A nanobody against a DUF1801 domain-containing protein

The target is a DUF1801 domain-containing protein from an Acidimicrobiia bacterium, possibly a single domain of it: MTNNELIAELFDEHDPHVAGLARQVRNLMRDILPGCEERVYRGWHGIGYVHPDLGYLGGIFPRSDVVKLGFEHGEKLHDLHGRLERPGTRVAYMNFYSASDIDQDLIESFLAQLGAI

The starting binder is a nanobody of 121 residues: QVQLQESGGGLVQAGGSLRLSCAASGRRLVYYDMGWYRQAPGKERELVATITIDGSTNYADSVRGRFTIARDNAKNTVYLQMNSLNPEDTAVYYCNAQRFNIRIVKTVDYWGQGTQVTVSS

The site combines helical surface, at target Asp31 and Ile32 and from Gln104 to Ala116, with loop residues that include Leu33, Leu54, His78 and His81. It offers acidic side chains, a cluster of leucines and a low-relief patch formed by Ala112, Gly115 and Ala116. The nanobody meets it with all three of its binding loops, CDR1, CDR2 and CDR3.

All structures here are computed, and every binding outcome is a judgment drawn from those models, with nothing measured. Residues are numbered sequentially along each chain, without an antibody numbering scheme. Substitutions are always in the binder, and each round is made from and compared with the current lead, initially the starting design.

Round 1. R28F and I53V together lower the predicted affinity. In the lead, CDR1 Arg28 forms salt bridges with target Asp103 and Asp105 and a backbone hydrogen bond to Asp105, while CDR2 Ile53 rests on target His78 and Gln113, with a backbone hydrogen bond to His78. Phenylalanine has no charge and valine has less reach. The variant has no reliable modelled pose, however, and either change could be responsible. Neither is kept.

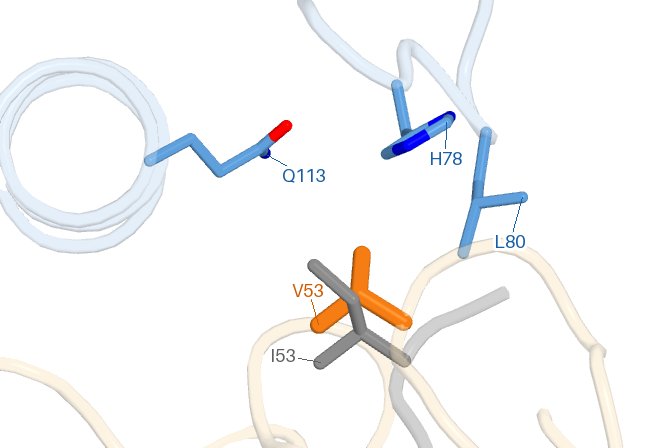
I53V near target His78, Leu80 and Gln113, with the old side chain in gray, the new one in orange and target residues in blue. Only one of the repeated predictions is pictured each time, with dashes for its possible hydrogen bonds; the discussion ignores those that don't recur across predictions.

Round 2. With R27S and Y31R, predicted binding is greatly reduced. Both lie in CDR1, where Arg27 pairs with target Asp105 and Glu108, and Tyr31 hydrogen-bonds to target His81 while lying against Asp105, Leu106 and Ser109. Serine cannot make salt bridges, and arginine trades a rigid ring for a flexible, charged chain. The model cannot place this variant with confidence, so moving the positive charge along the loop appears to be a poor exchange. The lead stands.

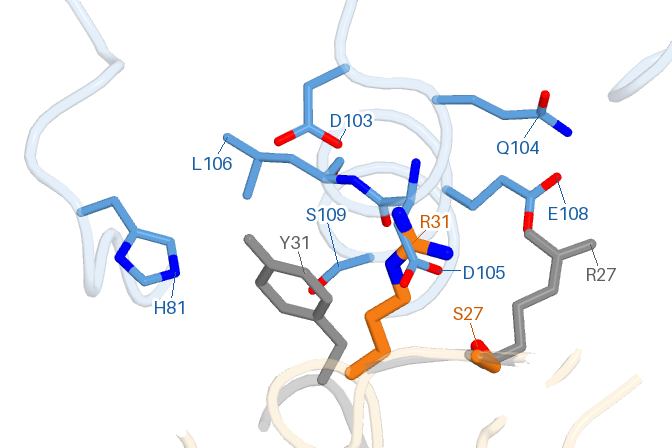
Y31R and R27S, overlaid on the earlier design's pose, near target His81, Asp105, Leu106 and Glu108.

Round 3. F100A alone is predicted to be severely damaging. Phe100, in CDR3, covers target Ala112, Gly115 and Ala116. Such small residues leave the helix surface open to a broad ring, and a methyl group can cover little of it. That lost packing probably explains why no dependable pose remains. Phe100 stays.

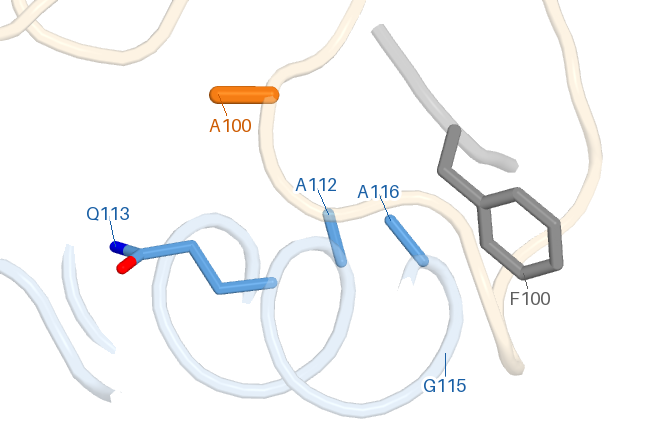
F100A, overlaid on the earlier design's pose, near target Ala112, Gly115 and Ala116.

Round 4. The variant carrying I53R and R99F is predicted to bind much more weakly. The first substitution puts a long, charged side chain where isoleucine touches target His78 and Gln113. The second removes the salt bridge from CDR3 Arg99 to target Glu108, although a ring could still pack on Ala112 as the arginine does. With the pose uncertain, the two effects cannot be separated, and both substitutions are discarded.

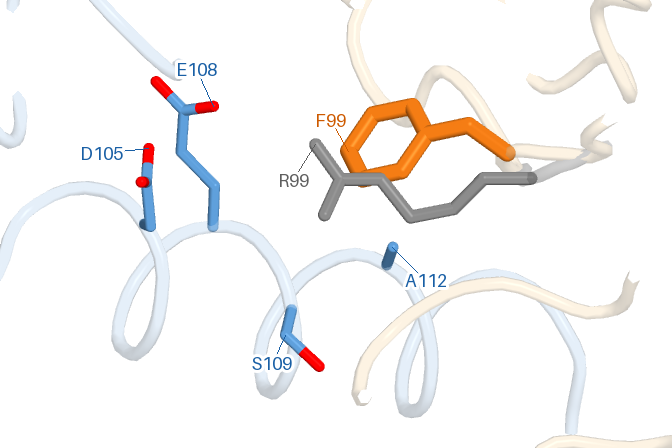
R99F near target Asp105, Glu108, Ser109 and Ala112.

Round 5. Predicted affinity is far lower after R27Y and R103P. Tyrosine cannot reproduce the charge pairing of Arg27 with target Asp105 and Glu108. In CDR3, Arg103 makes a salt bridge to target Asp31, hydrogen-bonds to its backbone and leans on Ile32, whereas proline is short, neutral and restricts the loop's shape. Losing charge at both places may be the cause, but no convincing complex emerges to show it. The lead is unchanged.

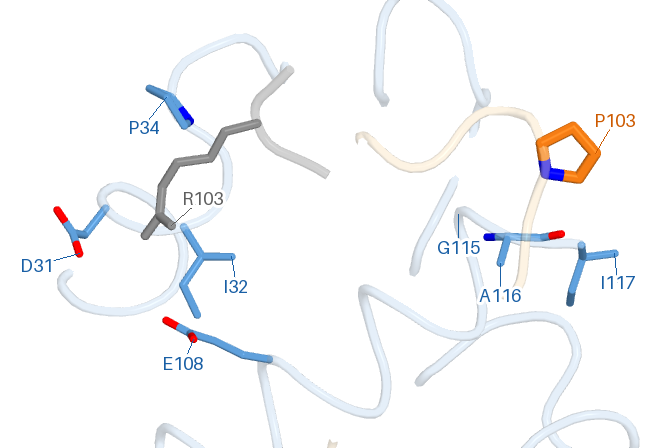
R103P, overlaid on the earlier design's pose, near target Asp31, Ile32 and Pro34.

Round 6. Y31I with I102V makes the nanobody less likely to bind, by the model. Isoleucine at 31 lacks the ring and hydroxyl that tyrosine presents to target His81. Ile102, in CDR3, sits among target Leu33, Leu54 and Leu111, and valine, one carbon smaller, may fill that space less well. The new contacts cannot be read reliably, and the pair is dropped.

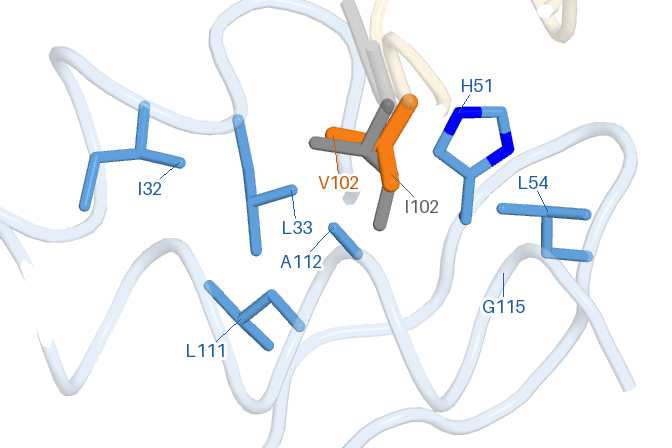
I102V near target Leu33, Leu54 and Leu111.

Round 7. Y31M on its own reduces predicted binding. Methionine is hydrophobic but flexible, and is a poor stand-in for the hydrogen bond to target His81 or the flat face against Leu106. The pose again becomes uncertain. Because this substitution is isolated, it shows that the model prefers tyrosine to methionine in this lead, consistent with rounds 2 and 6. Tyr31 is retained.

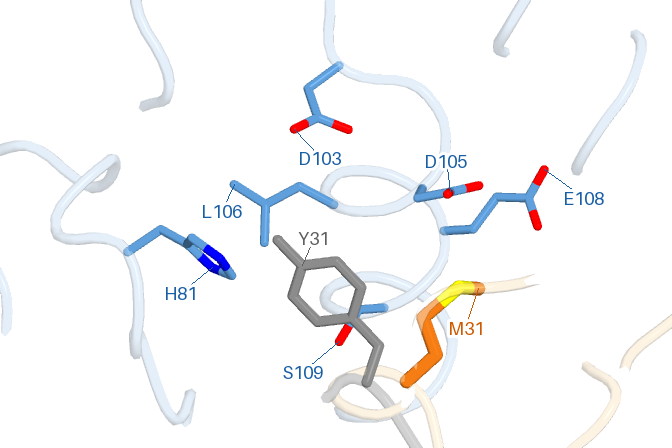
Y31M near target His81, Asp105, Leu106 and Ser109.

Round 8. I102P and V105A, both in CDR3, give a lower predicted affinity. Pro102 still touches target Leu33 but no longer reaches Leu54 or Leu111. Ala105, like the valine before it, only brushes target His51 and Asp53. Elsewhere, binder Phe100 picks up target Leu54 and binder Arg103 slips off Ile32. Poorer filling of the leucine cluster is the likeliest explanation, though the alanine may contribute. Neither is carried forward.

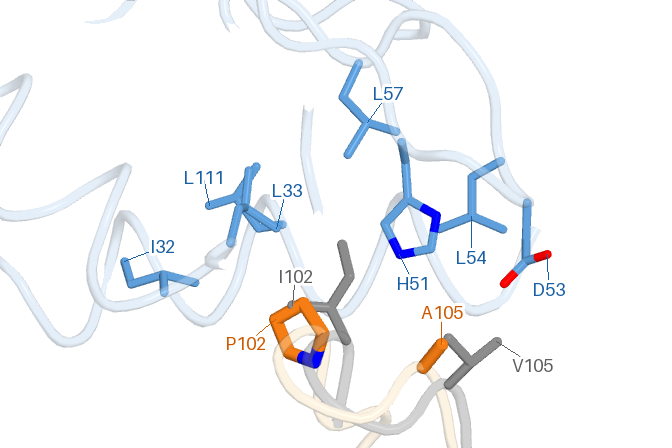
I102P and V105A near target Leu33, His51, Asp53, Leu54 and Leu111.

Round 9. D109N leaves predicted binding essentially unchanged. Neither aspartate nor asparagine at this CDR3 position makes a lasting contact with the target, which probably explains why removing the charge is tolerated. The lead keeps Asp109.

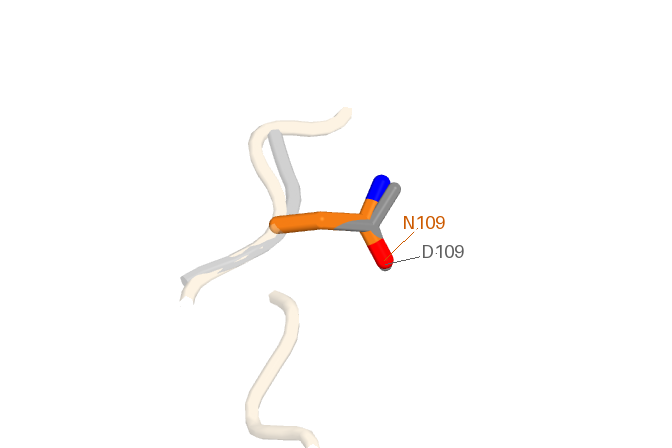
D109N, with no target residue close enough to be drawn.

Round 10. The combination of R99S and I102V is predicted to be very damaging. Serine gives up the salt bridge to target Glu108 and offers little to pack on Ala112, while valine shortens the side chain facing the target's leucines. No trustworthy pose results. Trimming two nearby CDR3 residues may remove too much contact surface, though the share of each is unknown. The lead stays as it is.

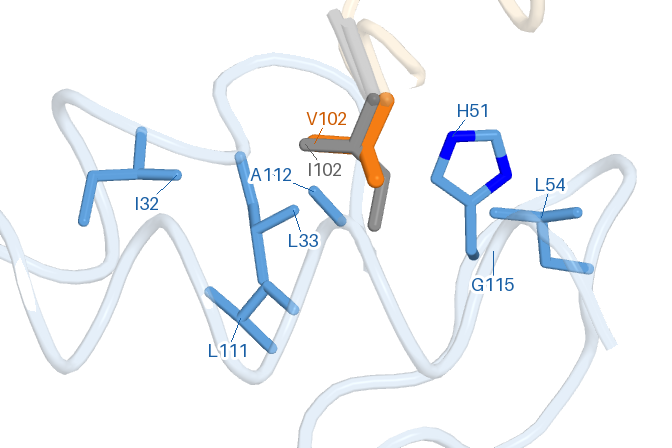
I102V beside target Leu33, Leu54, Leu111 and Ala112.

Round 11. With F100Y and R103L, the nanobody is much less likely to bind, by the model. Tyrosine keeps the ring over target Ala112, Gly115 and Ala116 but adds a hydroxyl that may lack room or a partner. Leucine could pack on target Ile32, but cannot make the polar bonds of Arg103 to Asp31. The complex is too uncertain to say which matters more, and both are set aside.

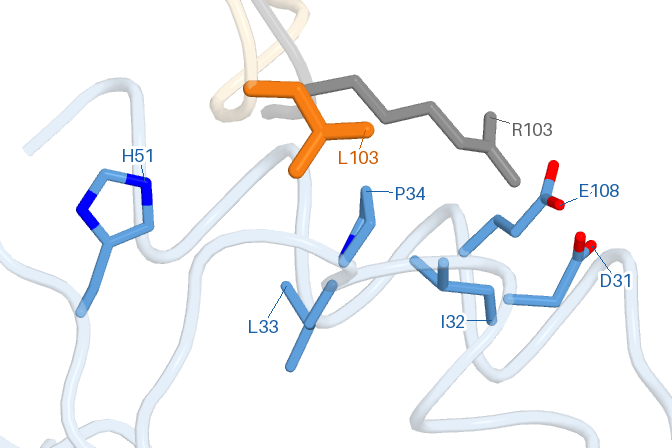
R103L, overlaid on the earlier design's pose, near target Asp31, Ile32 and Glu108.

Round 12. R28F and I102L together improve predicted binding. Phe28 gives up the arginine's bonds to target Asp103 and Asp105 and merely grazes Asp105. Leu102 keeps target Leu33 and Leu111, loses Leu54 and gains a backbone hydrogen bond to His51. Binder Tyr31 now touches target Leu80, and binder Val105 packs on Asp53, while Ile53 loses its hydrogen bond to His78 and Arg103 leaves Ile32. These mixed changes do not clearly explain the gain. The Arg28 salt bridges are evidently dispensable here, which casts suspicion on I53V in round 1. This variant becomes the current lead.

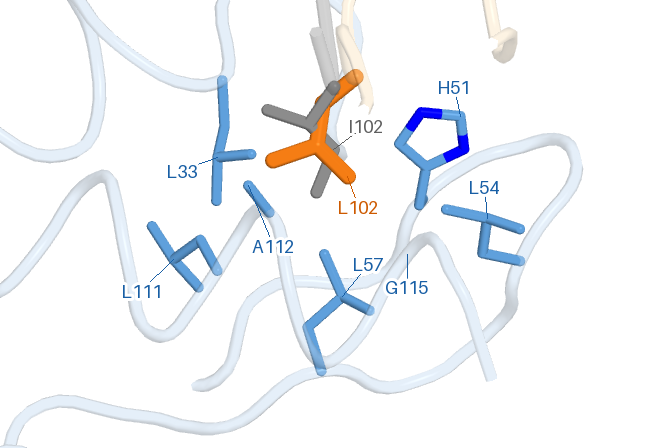
I102L near target Leu33, His51, Leu54 and Leu111.

Round 13. Adding Y32Q and R99Y raises the predicted affinity. In CDR1, Tyr32 has no persistent target contact, whereas Gln32 packs on target Ala116. Tyr99 forfeits the salt bridge to target Glu108 but keeps the contact with Ala112. The pose shifts, and binder Phe28 settles against target His81, Asp103 and Leu106. Meanwhile, binder Arg27 loses its salt bridge to Asp105, and Tyr31 loses both Leu80 and its hydrogen bond to His81. Added packing seems to outweigh the lost polar bonds, although neither substitution can be credited alone. Both enter the lead.

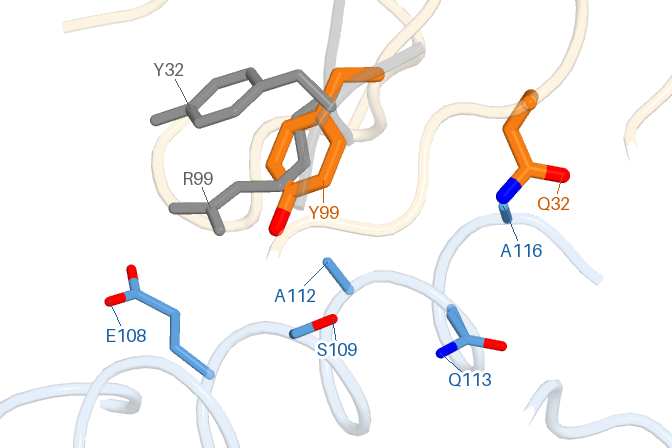
R99Y and Y32Q near target Glu108, Ala112, Gln113 and Ala116.

Round 14. With F100I, the lead is predicted to bind far more weakly. Phe100 now spans target Leu54 as well as Ala112, Gly115 and Ala116, and with isoleucine the model finds no secure placement. Taken with round 3, this suggests that hydrophobicity is not enough, and that the shallow patch needs the breadth of a flat ring. Phenylalanine remains.

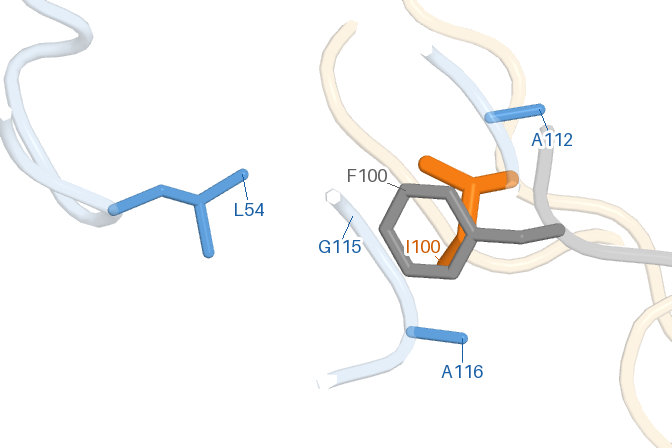
F100I near target Leu54, Ala112, Gly115 and Ala116.

Round 15. Predicted binding is sharply reduced by F28K and L102K. In the lead, Phe28 packs on target His81, Asp103, Asp105 and Leu106, with a backbone hydrogen bond to Ser109, and Leu102 lies against target Leu33, Leu111 and Ala112. Lysine at 28 might reach the aspartates but sacrifices the ring, while at 102 it brings a charge to a nonpolar surface. Either could account for the poorly defined pose, and neither is adopted.

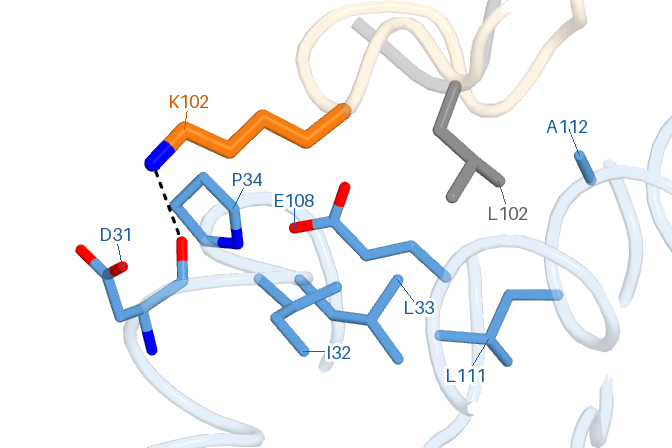
L102K near target Ile32, Leu33, Leu111 and Ala112.

Round 16. L102I, which restores the original residue, is predicted to be advantageous. Isoleucine touches the same target residues as leucine: Leu33, Leu111 and Ala112. The differences lie elsewhere, as binder Arg103 gains a salt bridge to target Asp31 and packing on Ile32, binder Asp54 hydrogen-bonds to His78, and Phe100 loses Leu54. Branching closer to the backbone may hold CDR3 in a shape that better positions Arg103. The result also hints that R28F drove the gain in round 12, though the pose has since changed. The substitution is kept.

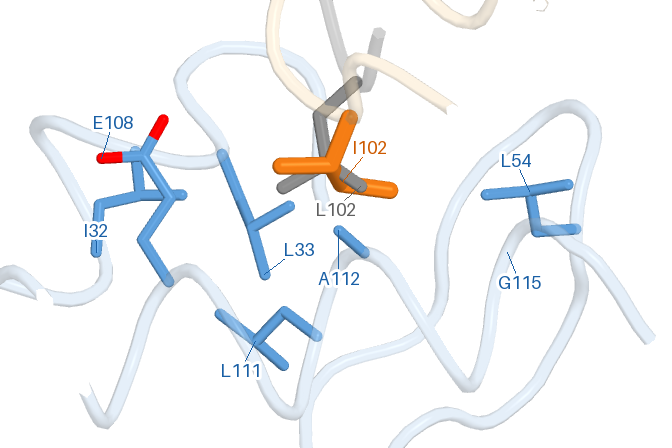
L102I near target Ile32, Leu33, Leu111 and Ala112.

The best design is the lead from round 16, which differs from the start by R28F, Y32Q and R99Y. Its modelled interface is confident and its predicted affinity is far higher than that of the starting nanobody.

Its sequence is: QVQLQESGGGLVQAGGSLRLSCAASGRFLVYQDMGWYRQAPGKERELVATITIDGSTNYADSVRGRFTIARDNAKNTVYLQMNSLNPEDTAVYYCNAQYFNIRIVKTVDYWGQGTQVTVSS

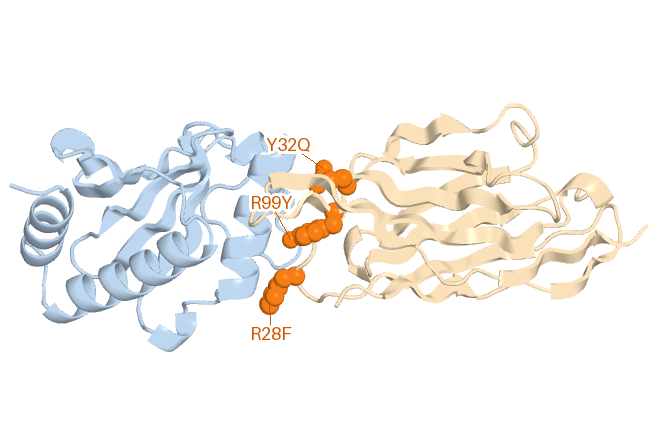
The whole final complex, with the target in pale blue, the binder in pale orange and the side chains that differ from the start as orange spheres.

Against this target, the predictions favor close packing from CDR3. Binder position 100 needs a broad ring, with phenylalanine the best tested, over target Ala112, Gly115 and Ala116. Position 102 needs a branched hydrophobic side chain against Leu33 and Leu111, preferably isoleucine. Arg103 supplies the remaining salt bridges, to target Asp31 and Glu108, and appears worth keeping, although it is only ever replaced alongside another residue.

Around this core, the models favor Phe28 against target His81 and Leu106, and Gln32 with Tyr99 over Ala116 and Ala112. Binder Ile53 and Asp54 hold target His78. Tyr31 is preferred in the starting pose, though it is not among the final contacts. The changes to avoid are alanine or isoleucine at 100 and, less certainly, a shorter or charged residue at 102. The acidic residues of the site do not all need a charged partner, since the best predicted design trades the arginines at 28 and 99 for aromatic rings.